The binder, an antibody Fv, covers a helical surface of nitrogen regulatory protein P-II from Spirochaetales, where a hydrophobic patch lies between acidic residues on one side and lysines on the other. All structures and binding outcomes here come from computation, and none has been measured.

Target sequence: MKRMEIILNQSIEEDFSEACRLQSVGAHFTKIPSVQGNGFSGPKKGDGVWPQLNACFVIYCSDAECKKIAAIVNLLRKTYPKEGIACFVAPEDFNAV

Starting design: VH: DVQLQESGPSLVKPSQTLSLTCSVTGDSIKNGAWSWIRKFPGNRLEYMGYVMSSGLKVYNPSLKSRISITRDTSKNQYYLDLNSVTTEDTATYYCANSQLDYWGQGTLVTVSA VL: DIVLTQSPATLSVTPGNSVSLSCRASQSIDDELHWYQQKSHESPRLLIKAASELMSGIPSRFSGSGSGTDFTLSINSVETEDFGMYFCQQDLDLLRTFGGGTKLEIK

In silico complex, binder last:
């Protein structure tokens, strides 16, 4: 079991969701919409000066799903090279429950 | 009952662009993903690439920048363009849905001077 | 890149006998392996998805097994309509690939 956090511009979130659906991965996700951030491409604050916002996807998945989702992120990075797309993967450690 | 049908020229000269159309009935191409596959004379299959409903595209890197797959959802058609063809691009070309459970009949394209 | 190696390249069999076709992946693809049949002058037909899921309308003499790197398509009691090409295909990564194929022919 892996935990993935993907942070990307709101303009890209539909691309990510559709690619995940196509690959039959990431069905169990939490999306935190309209998040502010400051990344490689500059601030995203949803205001008059920096109108863009990010979305954050938190996905719990198998190792096989993780590889597929990472491949989708890499495709998005190649498609949108000026966007700072973040992808963090944590190993499973949920023995405390 | 999804049906796919390839159309386009059967003969293309080297260095030109091979352009094919896939006409789809029984489903809308704005849903799912839609593929191009080819079979070489030696019966080897090559997955050329596909386009997703979002407009994202995945191409076989062996085709590098030569391949382009586009859609016209109003005509329910999608297209293959393969640039700078050589005789090694002679093959039967198929369109198919991404699950590859619906295929066109295939169209033979010969690249010859 | 994930390479699929099918063996044997050609398999000669007398109808009524059983056969197994092999597909080996260059790295683990879990169960993301699919099997296709292509008869002469026809388009490929999906037989088995996800290593072992028999598609609707495919005879029960076909079965698939394996996971990881080693996969097998089995045909129990081959019938004359079963002769043709068989391909494996993976879609674990976004770059989907086919194996080189196995020709099943009459002995």
């Amino acid at each position: 079991m892996k935990r993935m956090e993907i942070i990307l511009n709101q303009s890209i979130e539909e691309d990510f969701s559709e690619a995940c659906r196509l690959q039959s991965v990431g069905a169990h996700f939490t999306k935190i919409p309209s998040v502010q951030g400051n990344g490689f491409s500059g601030p995203k604050k949803g205001d008059g000066v920096w109108p863009q916002l990010n979305a954050c996807f938190v996905i719990y998945c198998s190792d096989a799903e993780c590889k597929k989702i990472a491949a989708i992120v890499n495709l998005l990075r190649k498609t949108y090279p000026k966007e700072g797309i973040a992808c963090f993967v944590a190993p499973e450690d949920f023995n405390a429950v | 009952d999804v049906q796919l049908q390839e159309s386009g020229p059967s003969l293309v000269k080297p260095s030109q662009t091979l352009s094919l159309t896939c006409s789809v009935t029984g489903d809308s191409i704005k849903n799912g993903a839609w593929s191009w596959i080819r079979k070489f004379p030696g019966n080897r299959l090559e997955y050329m690439g596909y386009v997703m409903s979002s407009g994202l595209k995945v191409y076989n890197p062996s085709l590098k920048s030569r391949i382009s797959i586009t859609r016209d959802t109003s005509k329910n058609q999608y297209y293959l363009d393969l640039n700078s063809v050589t005789t090694e691009d002679t093959a039967t070309y198929y369109c198919a849905n991404s699950q590859l459970d619906y295929w066109g009949q295939g169209t033979l394209v010969t690249v010859s001077a | 890149d994930i390479v699929l190696t099918q063996s044997p390249a050609t398999l000669s069999v007398t109808p009524g006998n059983s056969v197994s076709l092999s597909c080996r992946a260059s790295q683990s693809i879990d169960d993301e392996l699919h099997w296709y049949q292509q008869k002469s002058h026809e388009s490929p037909r999906l037989l088995i998805k996800a290593a072992s899921e028999l598609m609707s309308g495919i005879p029960s003499r076909f079965s698939g097994s394996g996971s990881g790197t080693d996969f097998t398509l089995s045909i129990n009691s081959v019938e004359t309509e079963d002769f043709g090409m068989y391909f494996c295909q993976q879609d674990l990564d976004l770059l989907r690939t086919f194996g080189g194929g196995t020709k099943l022919e009459i002995k």

HC and LC mark the antibody's heavy and light chains, each numbered sequentially, and residues without a chain label belong to the target. At the start, the HC covers D15, E18, A19 and L22 and reaches L75, L76 and T79. The LC meets Q23, K68, A71, I72 and L75.

Problem: What does HC M52G + HC S54A + LC S28T + LC L94S do? HC M52 rests on A19 and L22, HC S54 on D15 and E18, and LC L94 on Q23, A71, I72 and L75. LC S28 has no steady contact.

Solution: Predicted binding is reduced, and the model cannot place the mutant reliably. Shrinking two hydrophobic side chains probably removes useful packing, though no single mutation can be blamed.

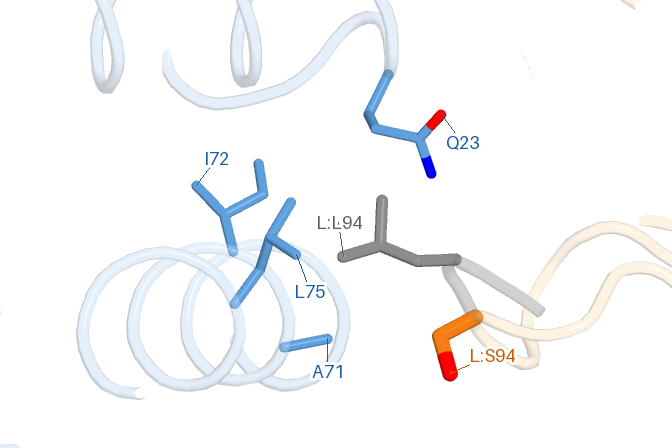
LC L94S is overlaid on the earlier pose near Q23, A71, I72 and L75, with the old side chain gray, the new one orange and target residues blue. Here and below, any dashes link polar atoms that lie close in one sampled model; the discussion ignores those that don't recur across predictions.

Problem: How does HC S98A + LC D30L + LC E32K + LC L94W fare? HC S98 grazes L22 and LC D30 grazes A64, while LC E32 forms a salt bridge with K68 and LC L94 sits in the hydrophobic patch.

Solution: It is far less likely to bind, by the model, and has no dependable pose. Lysine facing K68 could turn attraction into repulsion, and tryptophan may crowd the patch, but these effects are not separated.

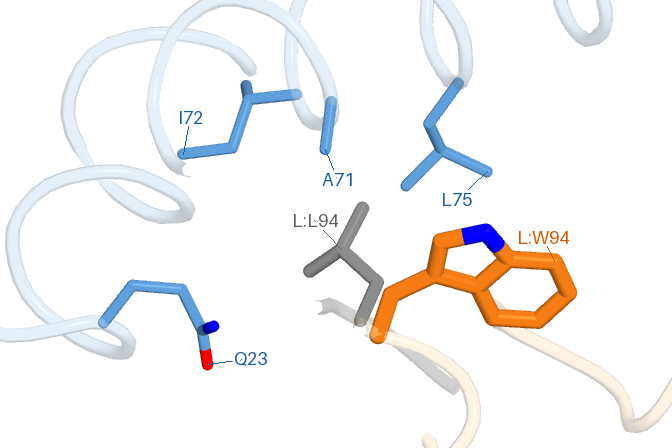
LC L94W is laid onto the earlier pose beside Q23, A71, I72 and L75.

Problem: What follows from LC L94A alone, which shortens the leucine lying against Q23, A71, I72 and L75?

Solution: The mutation is predicted to impair binding, and the pose becomes uncertain. A methyl group presumably cannot fill the space that leucine occupies between the target's helices.

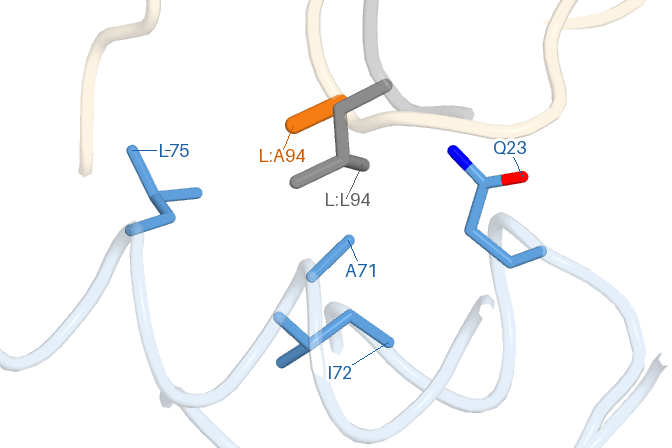
LC L94A is shown with Q23, A71, I72 and L75.

Problem: HC S54, in CDR-H2, lies against D15 and E18. What is the effect of HC S54H?

Solution: Predicted binding is essentially unchanged, and the starting design stays. Histidine reaches E14 and hydrogen-bonds to E18, with a backbone bond as well, but leaves D15. The gains and the loss may cancel.

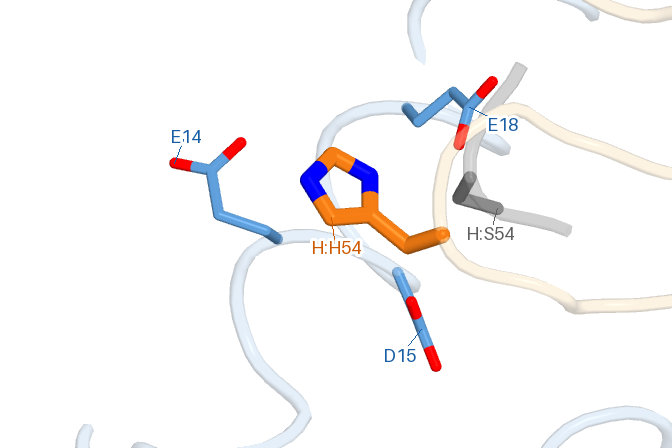
HC S54H appears beside E14, D15 and E18.

Problem: LC D30, in CDR-L1, only brushes A64. How does LC D30Y compare?

Solution: It outperforms the starting design in silico and becomes the best design so far. Tyrosine lies against D63, A64 and K67, and LC D91 gains a salt bridge with K68. The ring probably covers surface that aspartate could not reach, while removing a negative charge near D63.

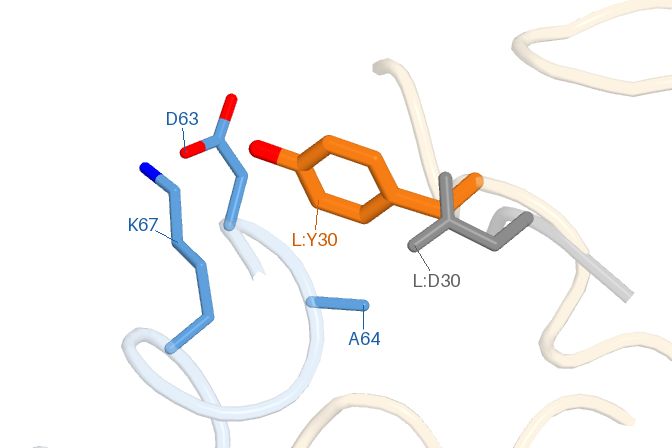
LC D30Y is drawn with D63, A64 and K67.

Problem: What about HC M52N + HC S53H + HC V58W + HC Q99F? HC M52 contacts A19 and L22, HC S53 hydrogen-bonds to E18, HC V58 touches L75, and HC Q99 skims L22.

Solution: The combination is predicted to be very damaging, and no reliable placement emerges. A polar residue over the hydrophobic patch and several added rings could each disturb the fit.

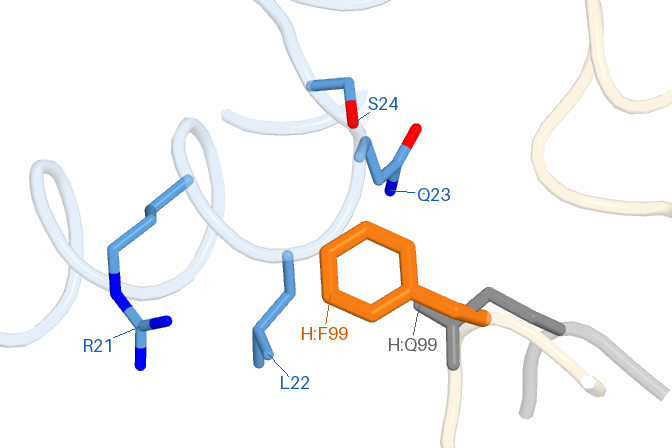
HC Q99F is shown near R21, L22, Q23 and S24.

Problem: HC G32, in CDR-H1, has only a glancing contact with E18. What does HC G32D change?

Solution: It is predicted to be tolerated but brings no gain and is not kept. Aspartate merely brushes L22, and HC L56 loses contact with L75. This position seems too peripheral for the new charge to matter much.

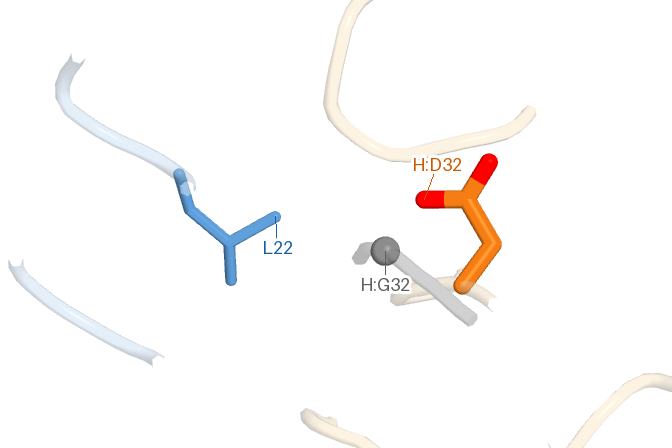
HC G32D is shown next to L22.

Problem: LC L92, in CDR-L3, now rests against K67. What happens with LC L92F?

Solution: Predicted binding is improved, and the mutation joins LC D30Y in the best design so far. Phenylalanine contacts both K67 and K68, and a backbone hydrogen bond forms with Q23. LC Y30 gives up D63 and K67, and LC E32 loses its packing against K68 but keeps the salt bridge. The flat ring likely suits the long hydrocarbon stems of the lysines.

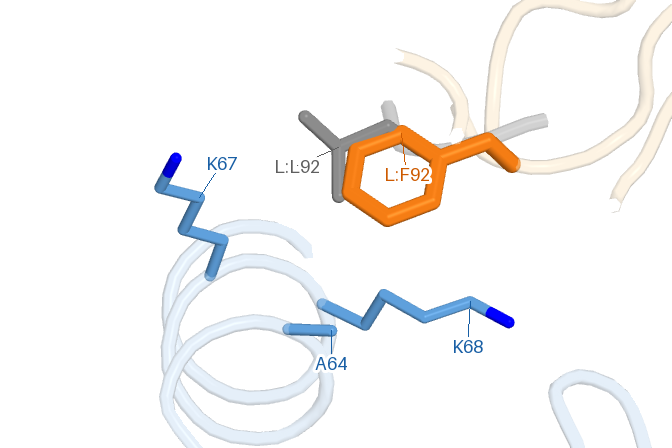
LC L92F is pictured with A64, K67 and K68.

Problem: How does HC S53N + HC S54H + HC L56K + LC R96Q do? HC S53 and HC S54 hydrogen-bond to E18, HC L56 contacts D15, L76 and T79, and LC R96 hydrogen-bonds to Q23.

Solution: It underperforms badly in silico, with no trustworthy pose. HC S54H was tolerated earlier, so suspicion falls on the others, perhaps the charge that HC L56K brings close to L76.

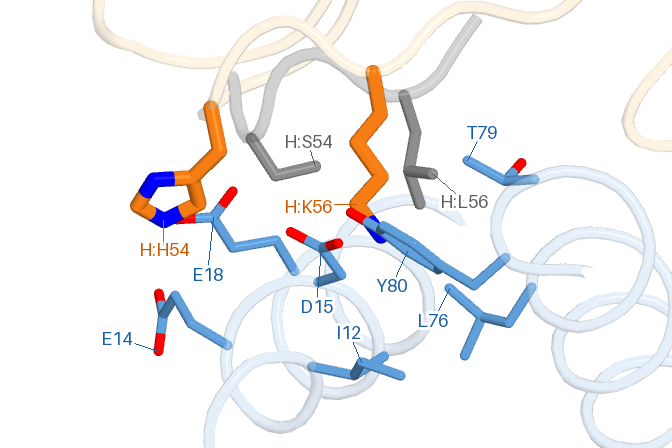
HC L56K and HC S54H are overlaid on the earlier pose among I12, E14, D15, E18, L76, T79 and Y80.

Problem: HC M52 lies over A19 and L22. What does HC M52Y do by itself?

Solution: This mutant is less likely to bind, by the model. Tyrosine keeps those contacts and adds E18, but HC A33 and HC Y50 lose L22, and LC F92 loses its backbone bond to Q23. With these neighbors, the rigid ring may displace more than it contributes.

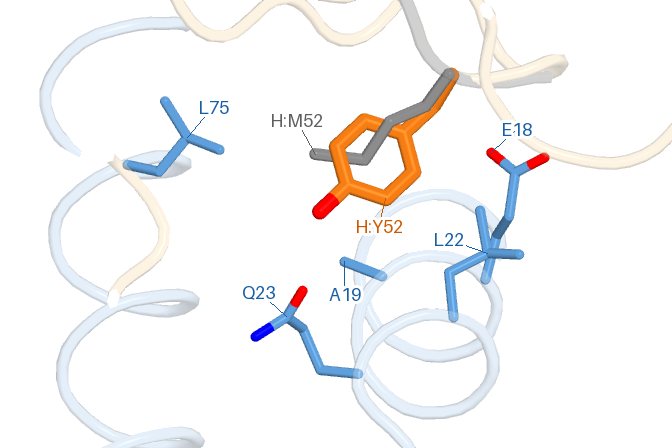
HC M52Y is drawn with E18, A19, L22, Q23 and L75.

Problem: LC F92 lies along K67 and K68 and has a backbone bond to Q23. What comes of LC F92A?

Solution: Predicted binding is reduced. Alanine hardly reaches K68, and although LC D91 gains a backbone hydrogen bond to that lysine, HC A33 and HC Y50 lose L22 and HC V58 loses L75. Bulk here may help seat both chains.

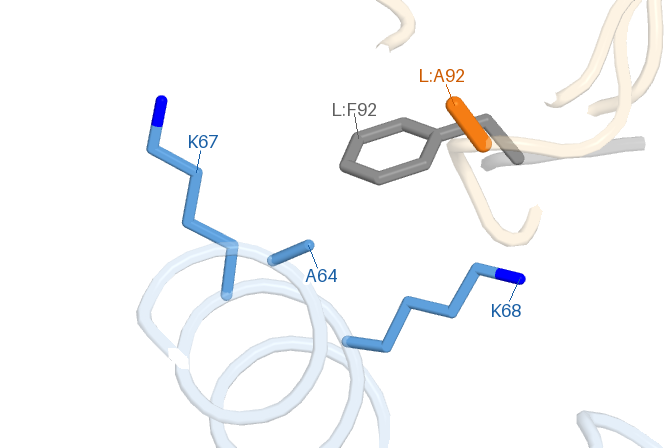
LC F92A appears with A64, K67 and K68.

Problem: What is the result of HC S53Y + HC S54M + LC D91G + LC L94F? Both serines hydrogen-bond to E18, LC D91 grazes Q23 and K68, and LC L94 occupies the hydrophobic patch.

Solution: The set is predicted to impair binding severely. Yet LC F94 touches the same residues as leucine, HC M54 contacts E14, D15 and E18, and HC Y53 has a backbone bond to E18. The contacts do not explain so large a drop, though losing serine's bond at HC 53 or the charge at LC 91 could contribute.

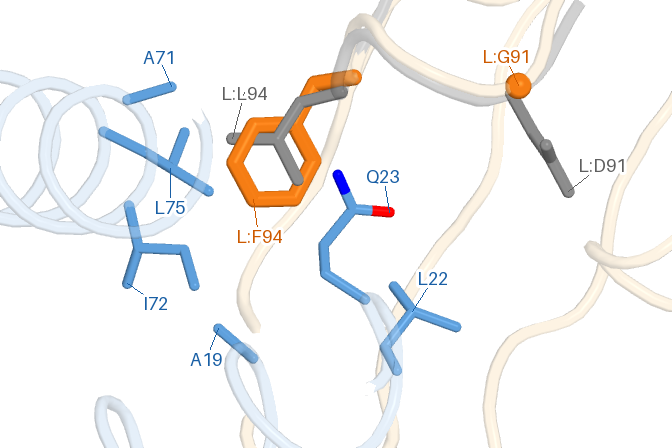
LC L94F and LC D91G are shown with A19, L22, Q23, A71, I72 and L75.

Problem: HC V58 touches L75. Does HC V58I make a difference?

Solution: The mutant is about as likely to bind, by the model, and is not carried forward. Isoleucine keeps the L75 contact, and LC Y30 gains a hydrogen bond to K67. Either branched hydrophobic side chain appears adequate.

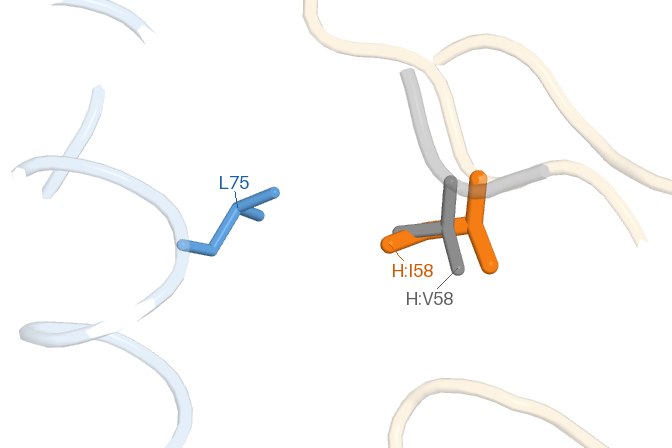
HC V58I is shown against L75.

Problem: What does LC L94R do in place of the leucine that meets Q23, A71, I72 and L75?

Solution: It is predicted to be highly damaging, and the model finds no convincing pose. Arginine would probably bury a long, charged side chain among nonpolar residues. Together with the alanine result, this suggests that both size and hydrophobicity matter here.

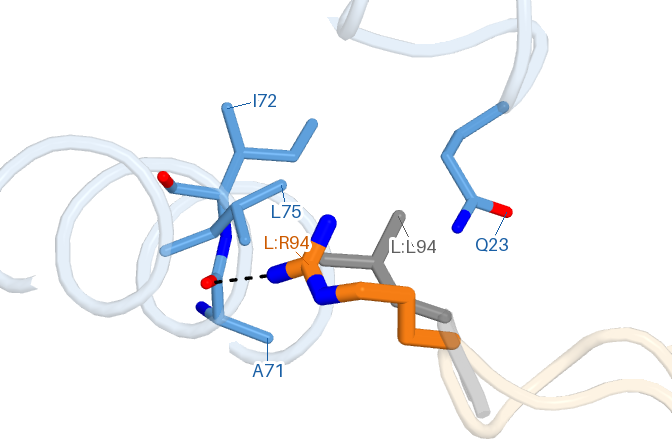
LC L94R is drawn beside Q23, A71, I72 and L75.

Problem: How does HC M52Y + LC E32N + LC F92L + LC R96Y compare? HC M52 covers A19 and L22, LC E32 pairs with K68, LC F92 lies along K67 and K68, and LC R96 hydrogen-bonds to Q23.

Solution: It underperforms the best design so far in silico. LC N32 offers K68 a hydrogen bond in place of a salt bridge, LC L92 lacks the backbone bond to Q23, and LC Y96 still bonds to Q23. HC Y52 adds E18, while HC A33 and HC Y50 again lose L22. New contacts from LC Y30 and LC D91 apparently do not compensate.

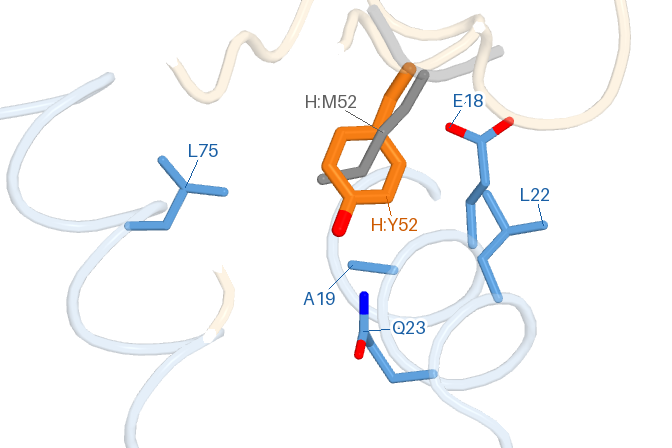
HC M52Y is pictured among E18, A19, L22, Q23 and L75.

Problem: HC S54 touches D15 and has a backbone hydrogen bond to E18. What happens with HC S54G?

Solution: Predicted binding is about the same, so serine stays. Glycine keeps the backbone bond, while the D15 contact and the bond from LC R96 to Q23 disappear. Serine's side chain seems to contribute little.

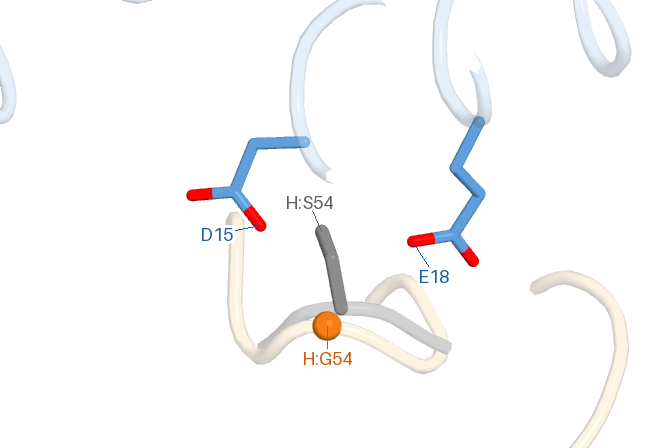
HC S54G is shown with D15 and E18.

Problem: HC Y50 leans on L22. What is the effect of HC Y50L?

Solution: The mutation is predicted to be tolerated, without displacing the best design so far. Leucine also contacts L22, though LC L94 loses A71. A nonpolar side chain appears sufficient in this setting.

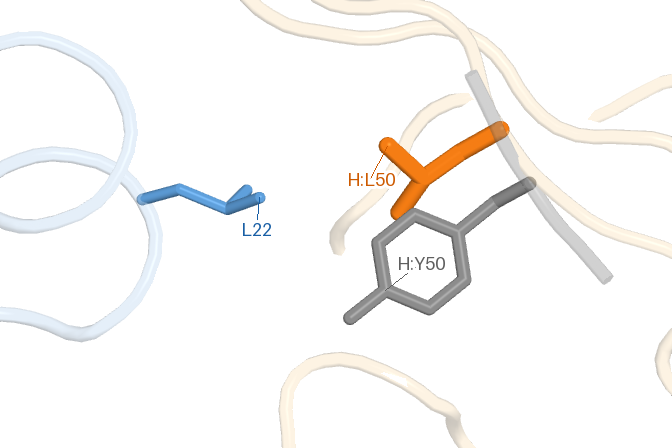
HC Y50L is drawn next to L22.

Problem: What does HC M52Y + HC S54R + HC K57T + HC S98L do? HC M52 covers A19 and L22, HC S54 meets D15 and E18, and HC K57 and HC S98 just brush L75 and L22, respectively.

Solution: The combination is predicted to be advantageous and is kept. HC R54 forms salt bridges with E14 and D15, HC L98 settles against L22, and HC T57 still only skims L75. HC Y52 contacts E18, A19 and L22, and both it and HC Y50 hydrogen-bond to Q23. LC Y30 gains a bond to K67, while LC F92 loses its bond to Q23.

HC A33 and HC Y50 lose L22, as they did with HC M52Y alone, but HC L98 may now make up for that, and arginine complements the acidic edge. The credit belongs to the group, since none of its mutations has shown a benefit alone.

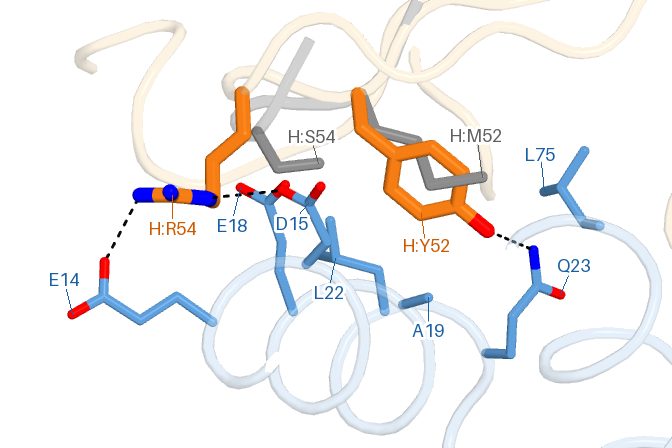
HC M52Y and HC S54R are shown with E14, D15, E18, A19, L22, Q23 and L75.

This mutant, which also carries LC D30Y + LC L92F, is the best overall. It has a confidently modelled interface and is far more likely to bind than the starting design, by the model.

Final design: VH: DVQLQESGPSLVKPSQTLSLTCSVTGDSIKNGAWSWIRKFPGNRLEYMGYVYSRGLTVYNPSLKSRISITRDTSKNQYYLDLNSVTTEDTATYYCANLQLDYWGQGTLVTVSA VL: DIVLTQSPATLSVTPGNSVSLSCRASQSIYDELHWYQQKSHESPRLLIKAASELMSGIPSRFSGSGSGTDFTLSINSVETEDFGMYFCQQDFDLLRTFGGGTKLEIK

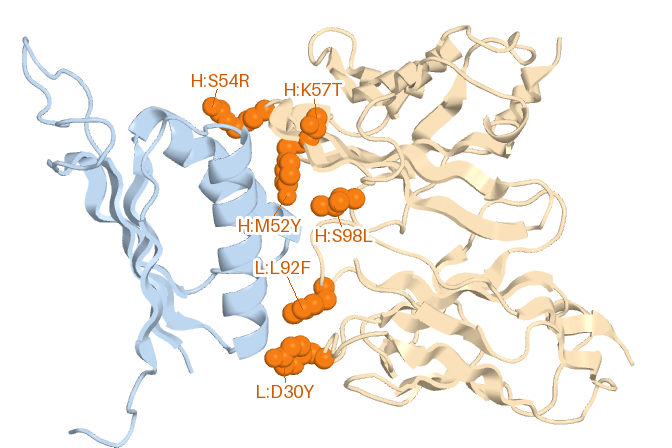
The whole final complex shows the target in pale blue, the binder in pale orange and side chains that differ from the start as orange spheres.

The predictions favor a hydrophobic center with matching charges at its edges. The patch at A71, I72 and L75 wants leucine at LC 94, accompanied by nonpolar HC 56 and HC 58, and L22 is covered by HC 52 and HC 98. Aromatic rings at LC 30 and LC 92 suit the surface around A64, K67 and K68, and each improves predicted binding as a single mutation. The favored design also sets LC E32 against K68 and HC R54 against E14 and D15, with hydrogen bonds from HC S53 to E18 and from HC Y50, HC Y52 and LC R96 to Q23, although these are not individually shown to help.

The predictions argue against a small or positively charged residue at LC 94, alanine at LC 92, and tyrosine at HC 52 without accompanying changes nearby. They leave more freedom at HC 32, HC 50, HC 54 and HC 58, where the single mutations tried make little difference.